# Nanobody changes against ethyl tert-butyl ether degradation protein EthD

Target, EthD: MAAICIMYPAGAFNLKYFLNNHMPLVQDTWGSEGLESWEAIQLSPGVPYMLQLVLKFEKMQQWDAASTGPNANKVFDDIANFCSVQPEIMRGTIRDSHRTTLKEKKIFGS

Starting nanobody, numbered sequentially along the chain: QVQLQESGGGLVQAGGSLRLSCAASGNTSSIYVLGWYRQAPGKEREFVAAINYFGSTRYADSVKGRFTISRDNAKNTVYLQMNSLKPEDTAVYYCASEDGDYWGQGTQVTVSS

Backbone model:
């Protein structure tokens, strides 16, 4: 599984537009192109970024095709509507994941 | 409000190399995805390669391993390095935005056998 980490710099950033307009555009454009899930993470103060978007694709080749393919310019052109600076994009392969399950309580004595 | 200008075409022998350039001018801050297309006489225009501002690339199967697209964002210029050229690569090569809104005038590439 591929993860695409998009880092939006701290500064003038329209979070309401991003969540209500940009992310629906991303989903409409890339949802059929292999985009499996995304998370938008508002970062705590003290770092040079205010928001991290993580897009997950089954394979990196799907990201390459989506981000150079039909309507990709429409998604990227929309950045100017919520962020005045170019984001940075980092990509990687998810090697492992785990959700910690609460231990089921053992009540019975023998 | 964006102009694309190709250069670097010419005549080359089969097996040779050429490097095409596409210089973008005007309101270039909104051009994220650029590509190369080609059209041989009597044929439809076909996709060759594309690159986005962030470095992702895509290639037509017919050129994979022989052609390399690259981009210098500081110069607003996209390059196509064409190696191991074949006569069937003969065409007019166009630089264009992905959405088709902006096209260059084309540069002729002729590969002799």
């Amino acid at each position: 599984m591929a993860a695409i980490c998009i880092m939006y710099p701290a500064g003038a950033f329209n979070l309401k537009y991003f969540l209500n307009n940009h992310m629906p555009l991303v989903q409409d454009t890339w949802g059929s192109e292999g985009l499996e899930s995304w998370e938008a993470i508002q970062l705590s103060p003290g770092v040079p970024y205010m928001l991290q978007l993580v897009l997950k694709f089954e394979k990196m080749q799907q990201w390459d095709a989506a981000s150079t393919g039909p309507n990709a310019n429409k998604v990227f052109d929309d950045i100017a509507n919520f962020c005045s600076v170019q984001p940075e994009i980092m990509r990687g392969t998810i090697r492992d994941s785990h959700r910690t399950t609460l231990k089921e309580k053992k009540i019975f004595g023998s | 409000q964006v102009q694309l200008q190709e250069s670097g075409g010419g005549l080359v022998q089969a097996g040779g190399s050429l490097r095409l350039s596409c210089a973008a001018s005007g309101n270039t801050s909104s051009i994220y995805v650029l590509g190369w297309y080609r059209q041989a006489p009597g044929k439809e225009r076909e996709f060759v390669a594309a690159i986005n501002y962030f470095g992702s690339t895509r290639y037509a199967d017919s050129v994979k391993g022989r052609f390399t697209i690259s981009r210098d964002n500081a110069k607003n210029t996209v390059y196509l390095q064409m190696n191991s050229l074949k006569p069937e690569d003969t065409a007019v090569y166009y630089c264009a935005s992905e959405d088709g809104d902006y096209w260059g005038q084309g540069t002729q590439v002729t590969v002799s056998s």

Every structure here was modelled, and every gain, loss or tie is a computed estimate, not a measurement.

## Trial 1: S56D

The calculation favored S56D, which became the parent. In CDR2, Ser56 had hydrogen bonded to the target's Trp63, Asp64 and Arg91. Aspartate kept the bond to Trp63, rested against that residue and formed a salt bridge with Arg91, while the binder's Phe54 gained a backbone hydrogen bond to Arg91. Pairing with the arginine probably outweighed the cost of placing a negative charge near Asp64.

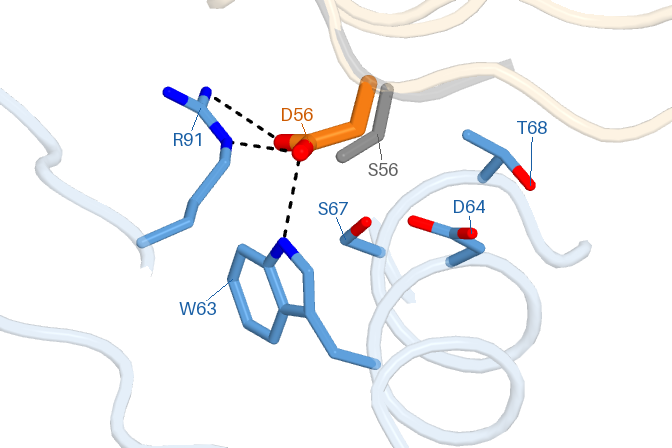
S56D beside Trp63, Asp64 and Arg91, with the old side chain gray, the new one orange and target residues blue. In every panel, a dashed line is a polar contact in that particular model; the text goes by what most predictions agree on, which may be fewer bonds.

## Trial 2: S30R and E98I

S30R with E98I was disfavored. Ser30 in CDR1 had made a backbone hydrogen bond to the target's Asn73, whereas arginine only grazed Asp77. The binder's Tyr32 also lost its backbone bond to Asn73. In CDR3, isoleucine lay against the target's Gly69 and Pro70 as glutamate had. The lost bonds suggested a disturbed CDR1, though neither change was tested alone.

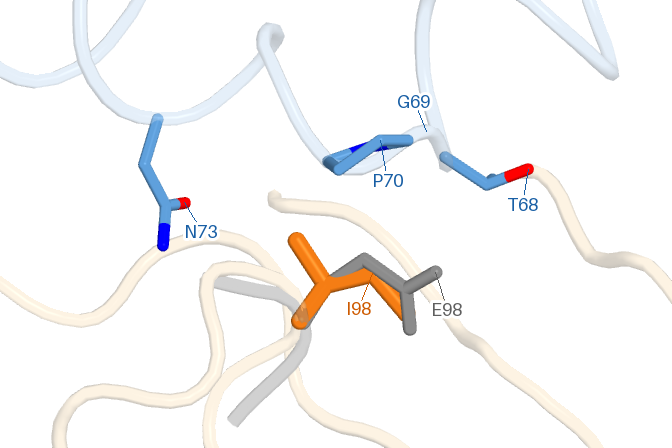
E98I near the target's Thr68, Gly69 and Pro70.

## Trial 3: R58N

R58N was strongly disfavored by the calculation. Arg58 in CDR2 had leaned on the target's Ala65 and hydrogen bonded to both the backbone and side chain of Thr68. Asparagine made only glancing contact with Asp64, Ala65 and Thr68, presumably being too short to sustain those bonds.

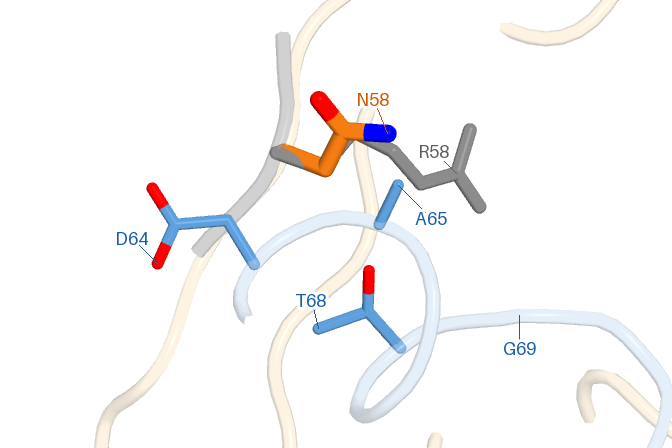
R58N opposite the target's Asp64, Ala65 and Thr68.

## Trial 4: V33N and N52T

The calculation strongly disfavored V33N plus N52T, and the variant could not be placed reliably on the target. Val33 in CDR1 had nestled against the target's Thr68 and Phe76, with a backbone hydrogen bond to Asn73. Asn52 in CDR2 had bonded to the backbone and side chain of Ser67. A polar amide may have suited Phe76 poorly, or threonine may have fallen short of Ser67; the effects could not be separated.

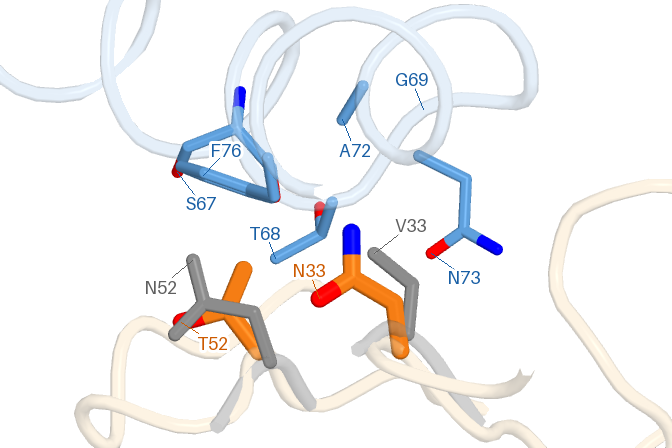
V33N and N52T laid onto the parent's pose, near the target's Ser67, Thr68, Asn73 and Phe76.

## Trial 5: R58L and D99L

Together, R58L and D99L were heavily disfavored, leaving no trustworthy complex. Arg58 had hydrogen bonded to the target's Thr68, and Asp99 in CDR3 to Asn73. Leucine side chains cannot make such bonds, so either replacement might have removed a polar anchor.

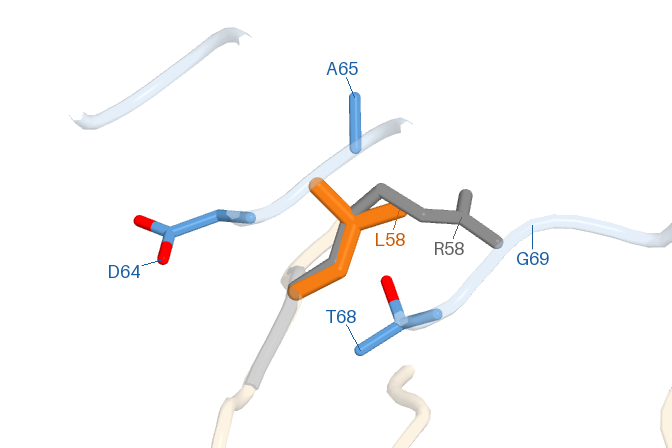
R58L superimposed on the parent's pose, beside the target's Ala65 and Thr68.

## Trial 6: V33I

V33I was strongly disfavored, with no dependable binding mode. Isoleucine preserved the hydrophobic, branched character of Val33 and added just one carbon. This suggested little spare room against the target's Thr68 and Phe76, although crowding remained an inference.

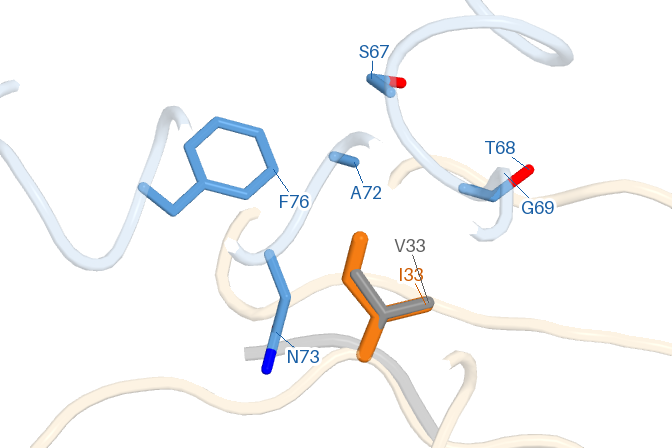
V33I laid onto the parent's pose, among the target's Thr68, Asn73 and Phe76.

## Trial 7: F54N

The calculation came down heavily against F54N and left its placement uncertain. Phe54 in CDR2 had covered a hydrophobic patch formed by the target's Phe76, Pro87 and Ile89. A small polar amide would probably bury much less of that surface.

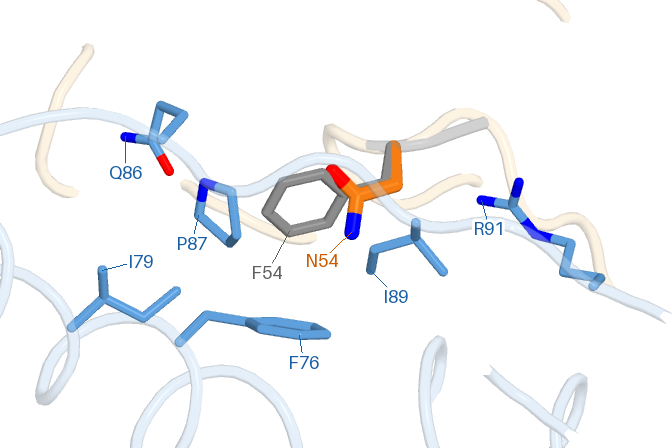
F54N overlaid on the parent's pose, facing the target's Phe76, Pro87 and Ile89.

## Trial 8: R58D and D99S

R58D combined with D99S was strongly disfavored and gave no convincing complex. Aspartate lacked the reach that had let Arg58 bond to the target's Thr68, and might have been repelled by Asp64. Serine might have been too short to keep Asp99's bond to Asn73. Neither explanation was isolated.

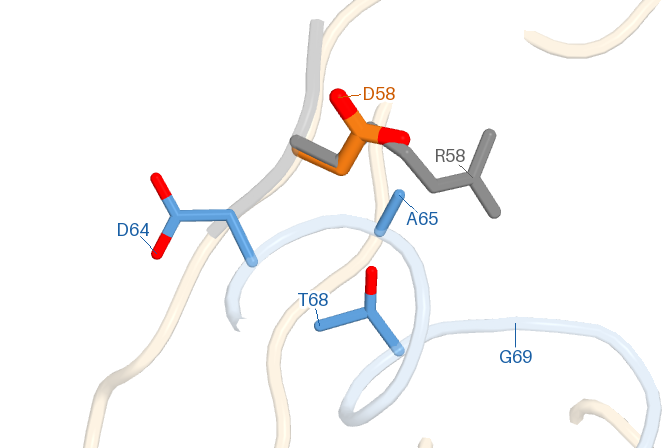
R58D near the target's Asp64, Ala65 and Thr68.

## Trial 9: Y53Q

Y53Q was sharply disfavored, and its docking was unreliable. Tyr53 in CDR2 had simply rested against the target's Gln86, a contact that hardly explained so large a loss. The ring may also have supported the shape of the loop.

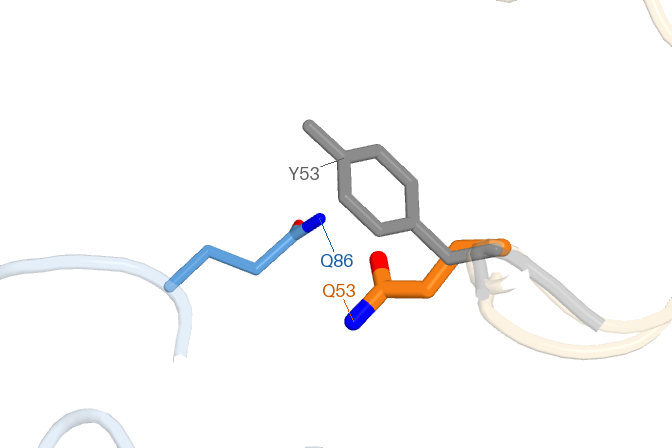
Y53Q beside the target's Gln86.

## Trial 10: D56G

The calculation strongly disfavored D56G, finding no credible arrangement. Glycine removed the side chain that had engaged the target's Trp63 and Arg91. Since uncharged serine had been tolerated in the starting design, the lost salt bridge was unlikely to be the whole story. Losing all side-chain hydrogen bonding, or loosening CDR2, may have mattered too.

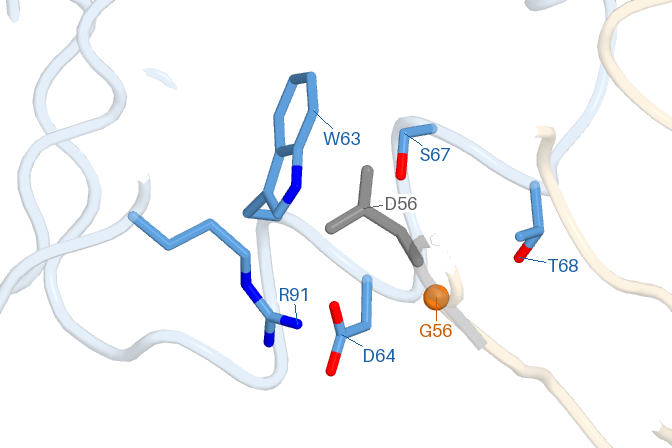
D56G near the target's Trp63, Asp64 and Arg91.

## Trial 11: S30N and Y32N

The pair S30N and Y32N was disfavored. Asn30 only brushed the target's Asn73 and Asp77, without Ser30's backbone bond. Tyr32 in CDR1 had lain against Phe76, Asp77 and Gln86, hydrogen bonding to Gln86 and, through backbone, to Asn73. Asn32 kept the Phe76 contact and bonded to Asp77 instead.

Elsewhere, the binder's Val33 gained packing against Ala72, Asn52 against Ser67, and Tyr53 against Phe76. These additions apparently did not offset the lost ring and hydrogen bonds.

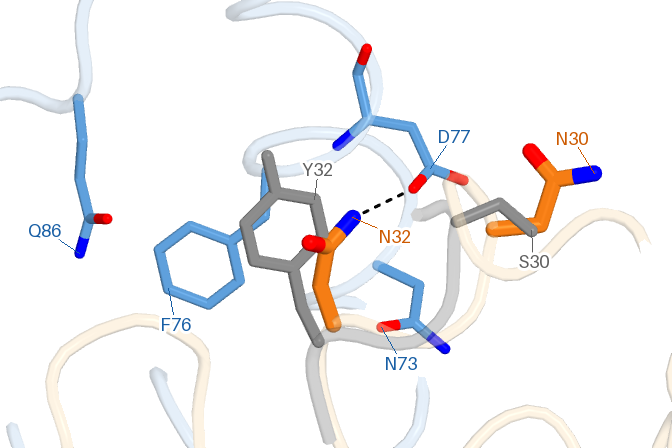
Y32N and S30N near the target's Asn73, Phe76, Asp77 and Gln86.

## Trial 12: V33A and D56G

V33A alongside D56G was heavily disfavored, with the binder's position unresolved. Alanine offered less surface to the target's Thr68 and Phe76, and glycine gave up the side-chain contacts with Trp63 and Arg91. D56G alone had already done comparable damage, so this trial said little about alanine.

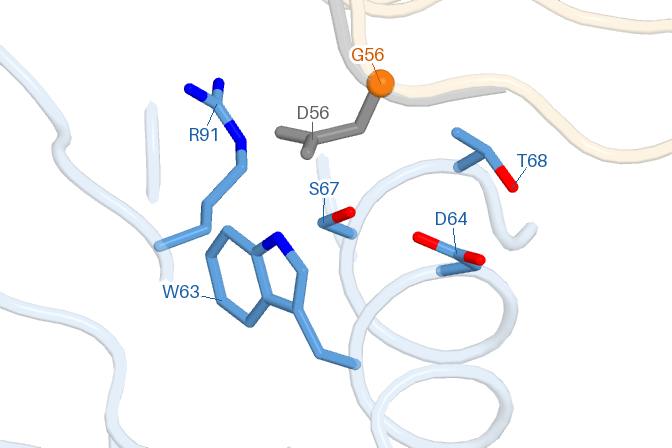
D56G laid onto the parent's pose, beside the target's Trp63 and Arg91.

## Trial 13: Y32I

The calculation strongly disfavored Y32I and produced no reliable complex. Isoleucine had neither the flat ring that Tyr32 laid against the target's Phe76 nor a polar group for Asp77 or Gln86. Hydrophobicity alone seemed insufficient at this partly polar site.

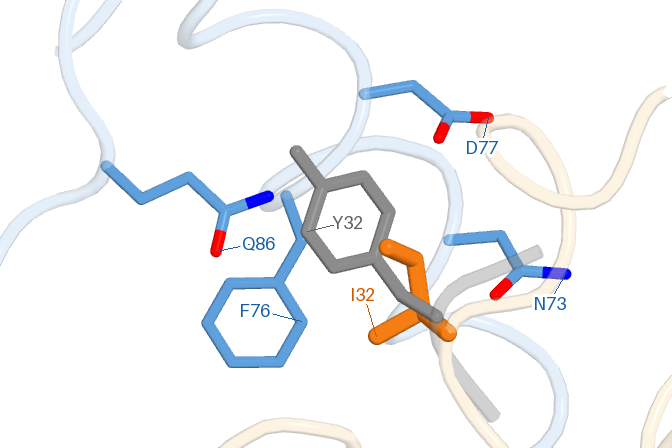
Y32I facing the target's Phe76, Asp77 and Gln86.

## Trial 14: Y32V

Y32V was also strongly disfavored, again without a dependable placement. Valine shared isoleucine's lack of polarity and its branching next to the backbone. Either feature might have fitted poorly where Tyr32 had met the target's Asn73, Asp77 and Gln86.

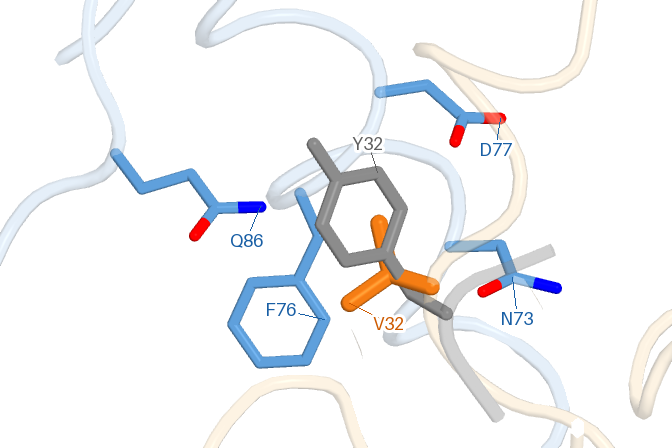
Y32V beside the target's Asn73, Phe76, Asp77 and Gln86.

## Trial 15: F54Y

F54Y was heavily disfavored by the calculation, which could not settle on a convincing complex. The ring remained, but its added hydroxyl may have been crowded or buried without a partner among the target's Phe76, Pro87 and Ile89. Taken with F54N, this suggested a patch that preferred a wholly nonpolar side chain.

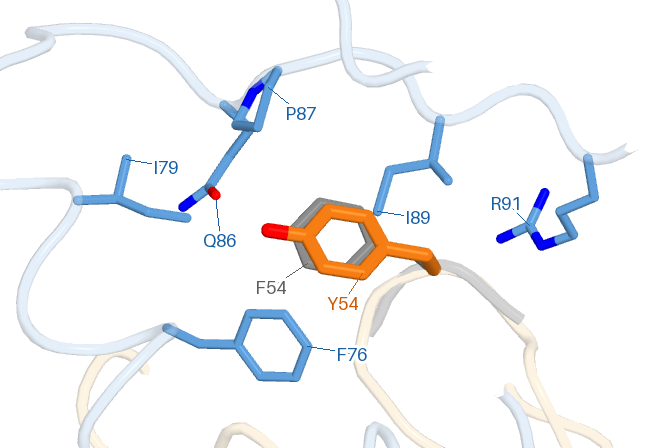
F54Y superimposed on the parent's pose, near the target's Phe76, Pro87 and Ile89.

## Trial 16: Y32H and Y53F

The calculation was roughly neutral toward Y32H with Y53F, and the parent was retained. His32 kept the backbone bond to the target's Asn73 and the packing against Phe76 and Asp77, exchanging its Gln86 contacts for a hydrogen bond to Asp77. Phe53 still touched Gln86 and also reached Phe76, while Phe54 picked up the target's Ile6. Keeping both rings probably preserved the fit, and neither tyrosine hydroxyl was essential in this combination.

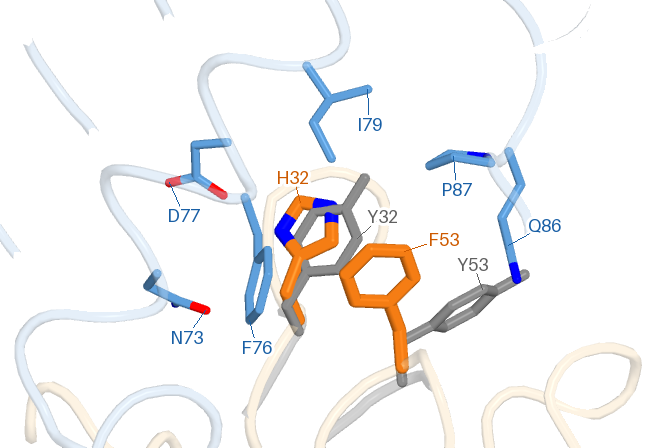
Y32H and Y53F around the target's Phe76, Asp77 and Gln86.

## Trial 17: N52F

N52F was strongly disfavored and yielded no trustworthy docking. Asn52 had hydrogen bonded to the target's Ser67 while lying against Thr68. Phenylalanine could not supply those side-chain bonds and was probably too bulky so close to the helix.

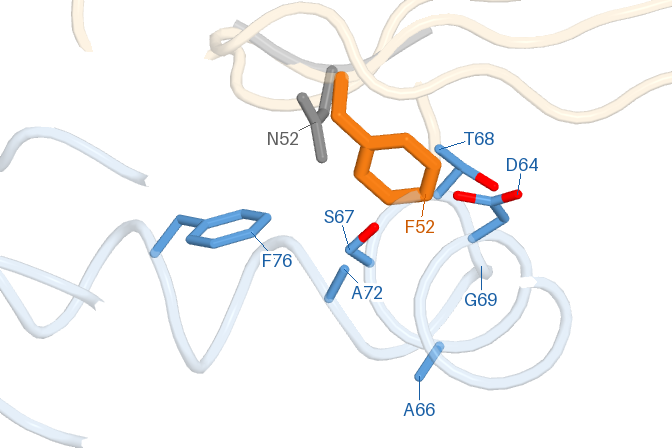
N52F laid onto the parent's pose, next to the target's Ser67 and Thr68.

## Trial 18: R58N and E98R

The calculation strongly favored R58N with E98R, and both were carried forward. As in trial 3, Asn58 gave up the hydrogen bonds to the target's Thr68 and only skimmed the surface. Arg98, however, bonded to the Thr68 backbone while keeping glutamate's packing against Gly69 and Pro70. The binder's Val33 also gained contact with Ala72.

Because R58N alone had been strongly disfavored, E98R accounted for the reversal. Unlike glutamate, arginine can donate a hydrogen bond to a backbone carbonyl, so it plausibly restored the Thr68 anchor from another loop. E98R was never tried with Arg58 retained, so whether Asn58 helped remained unknown.

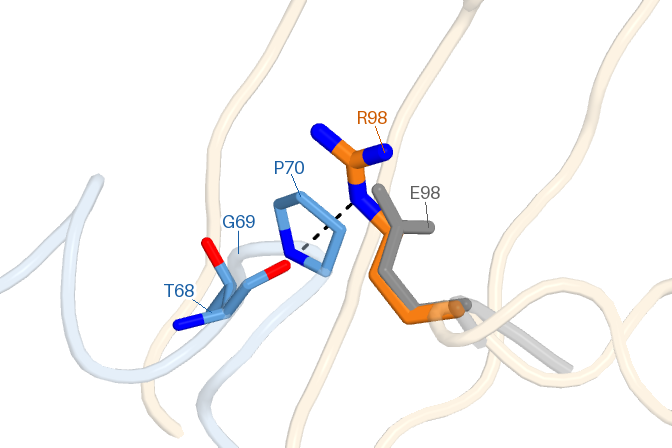
E98R beside the target's Thr68, Gly69 and Pro70.

## The final design

The best design carried S56D, R58N and E98R. It was strongly favored over the start, with a confidently predicted interface.

Final nanobody: QVQLQESGGGLVQAGGSLRLSCAASGNTSSIYVLGWYRQAPGKEREFVAAINYFGDTNYADSVKGRFTISRDNAKNTVYLQMNSLKPEDTAVYYCASRDGDYWGQGTQVTVSS

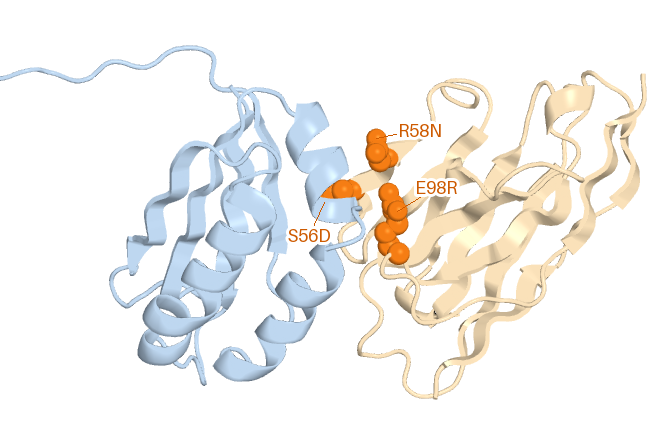
The whole final complex, with the target pale blue, the binder pale orange and the side chains changed from the start as orange spheres.

## What EthD wants from a binder

The predictions favored a CDR2 with Phe54 on the target's Phe76, Pro87 and Ile89, Asp56 paired with Arg91 and Trp63, and Asn52 bonded to Ser67. In CDR1, they favored compact Val33 against Thr68 and Phe76, and a ring capable of hydrogen bonding at position 32. Position 53 fared best as an aromatic, with His32 and Phe53 together an even trade for the tyrosines.

They also favored an arginine reaching the target's Thr68 backbone, best supplied by Arg98 alongside Asn58. Ser30 and Asp99 were retained, though neither was tested separately.

The changes to avoid, by these predictions, were isoleucine or valine at binder position 32, extra bulk at 33 or 52, glutamine at 53, polar groups at 54, glycine at 56, and removing Arg58 without another partner for Thr68.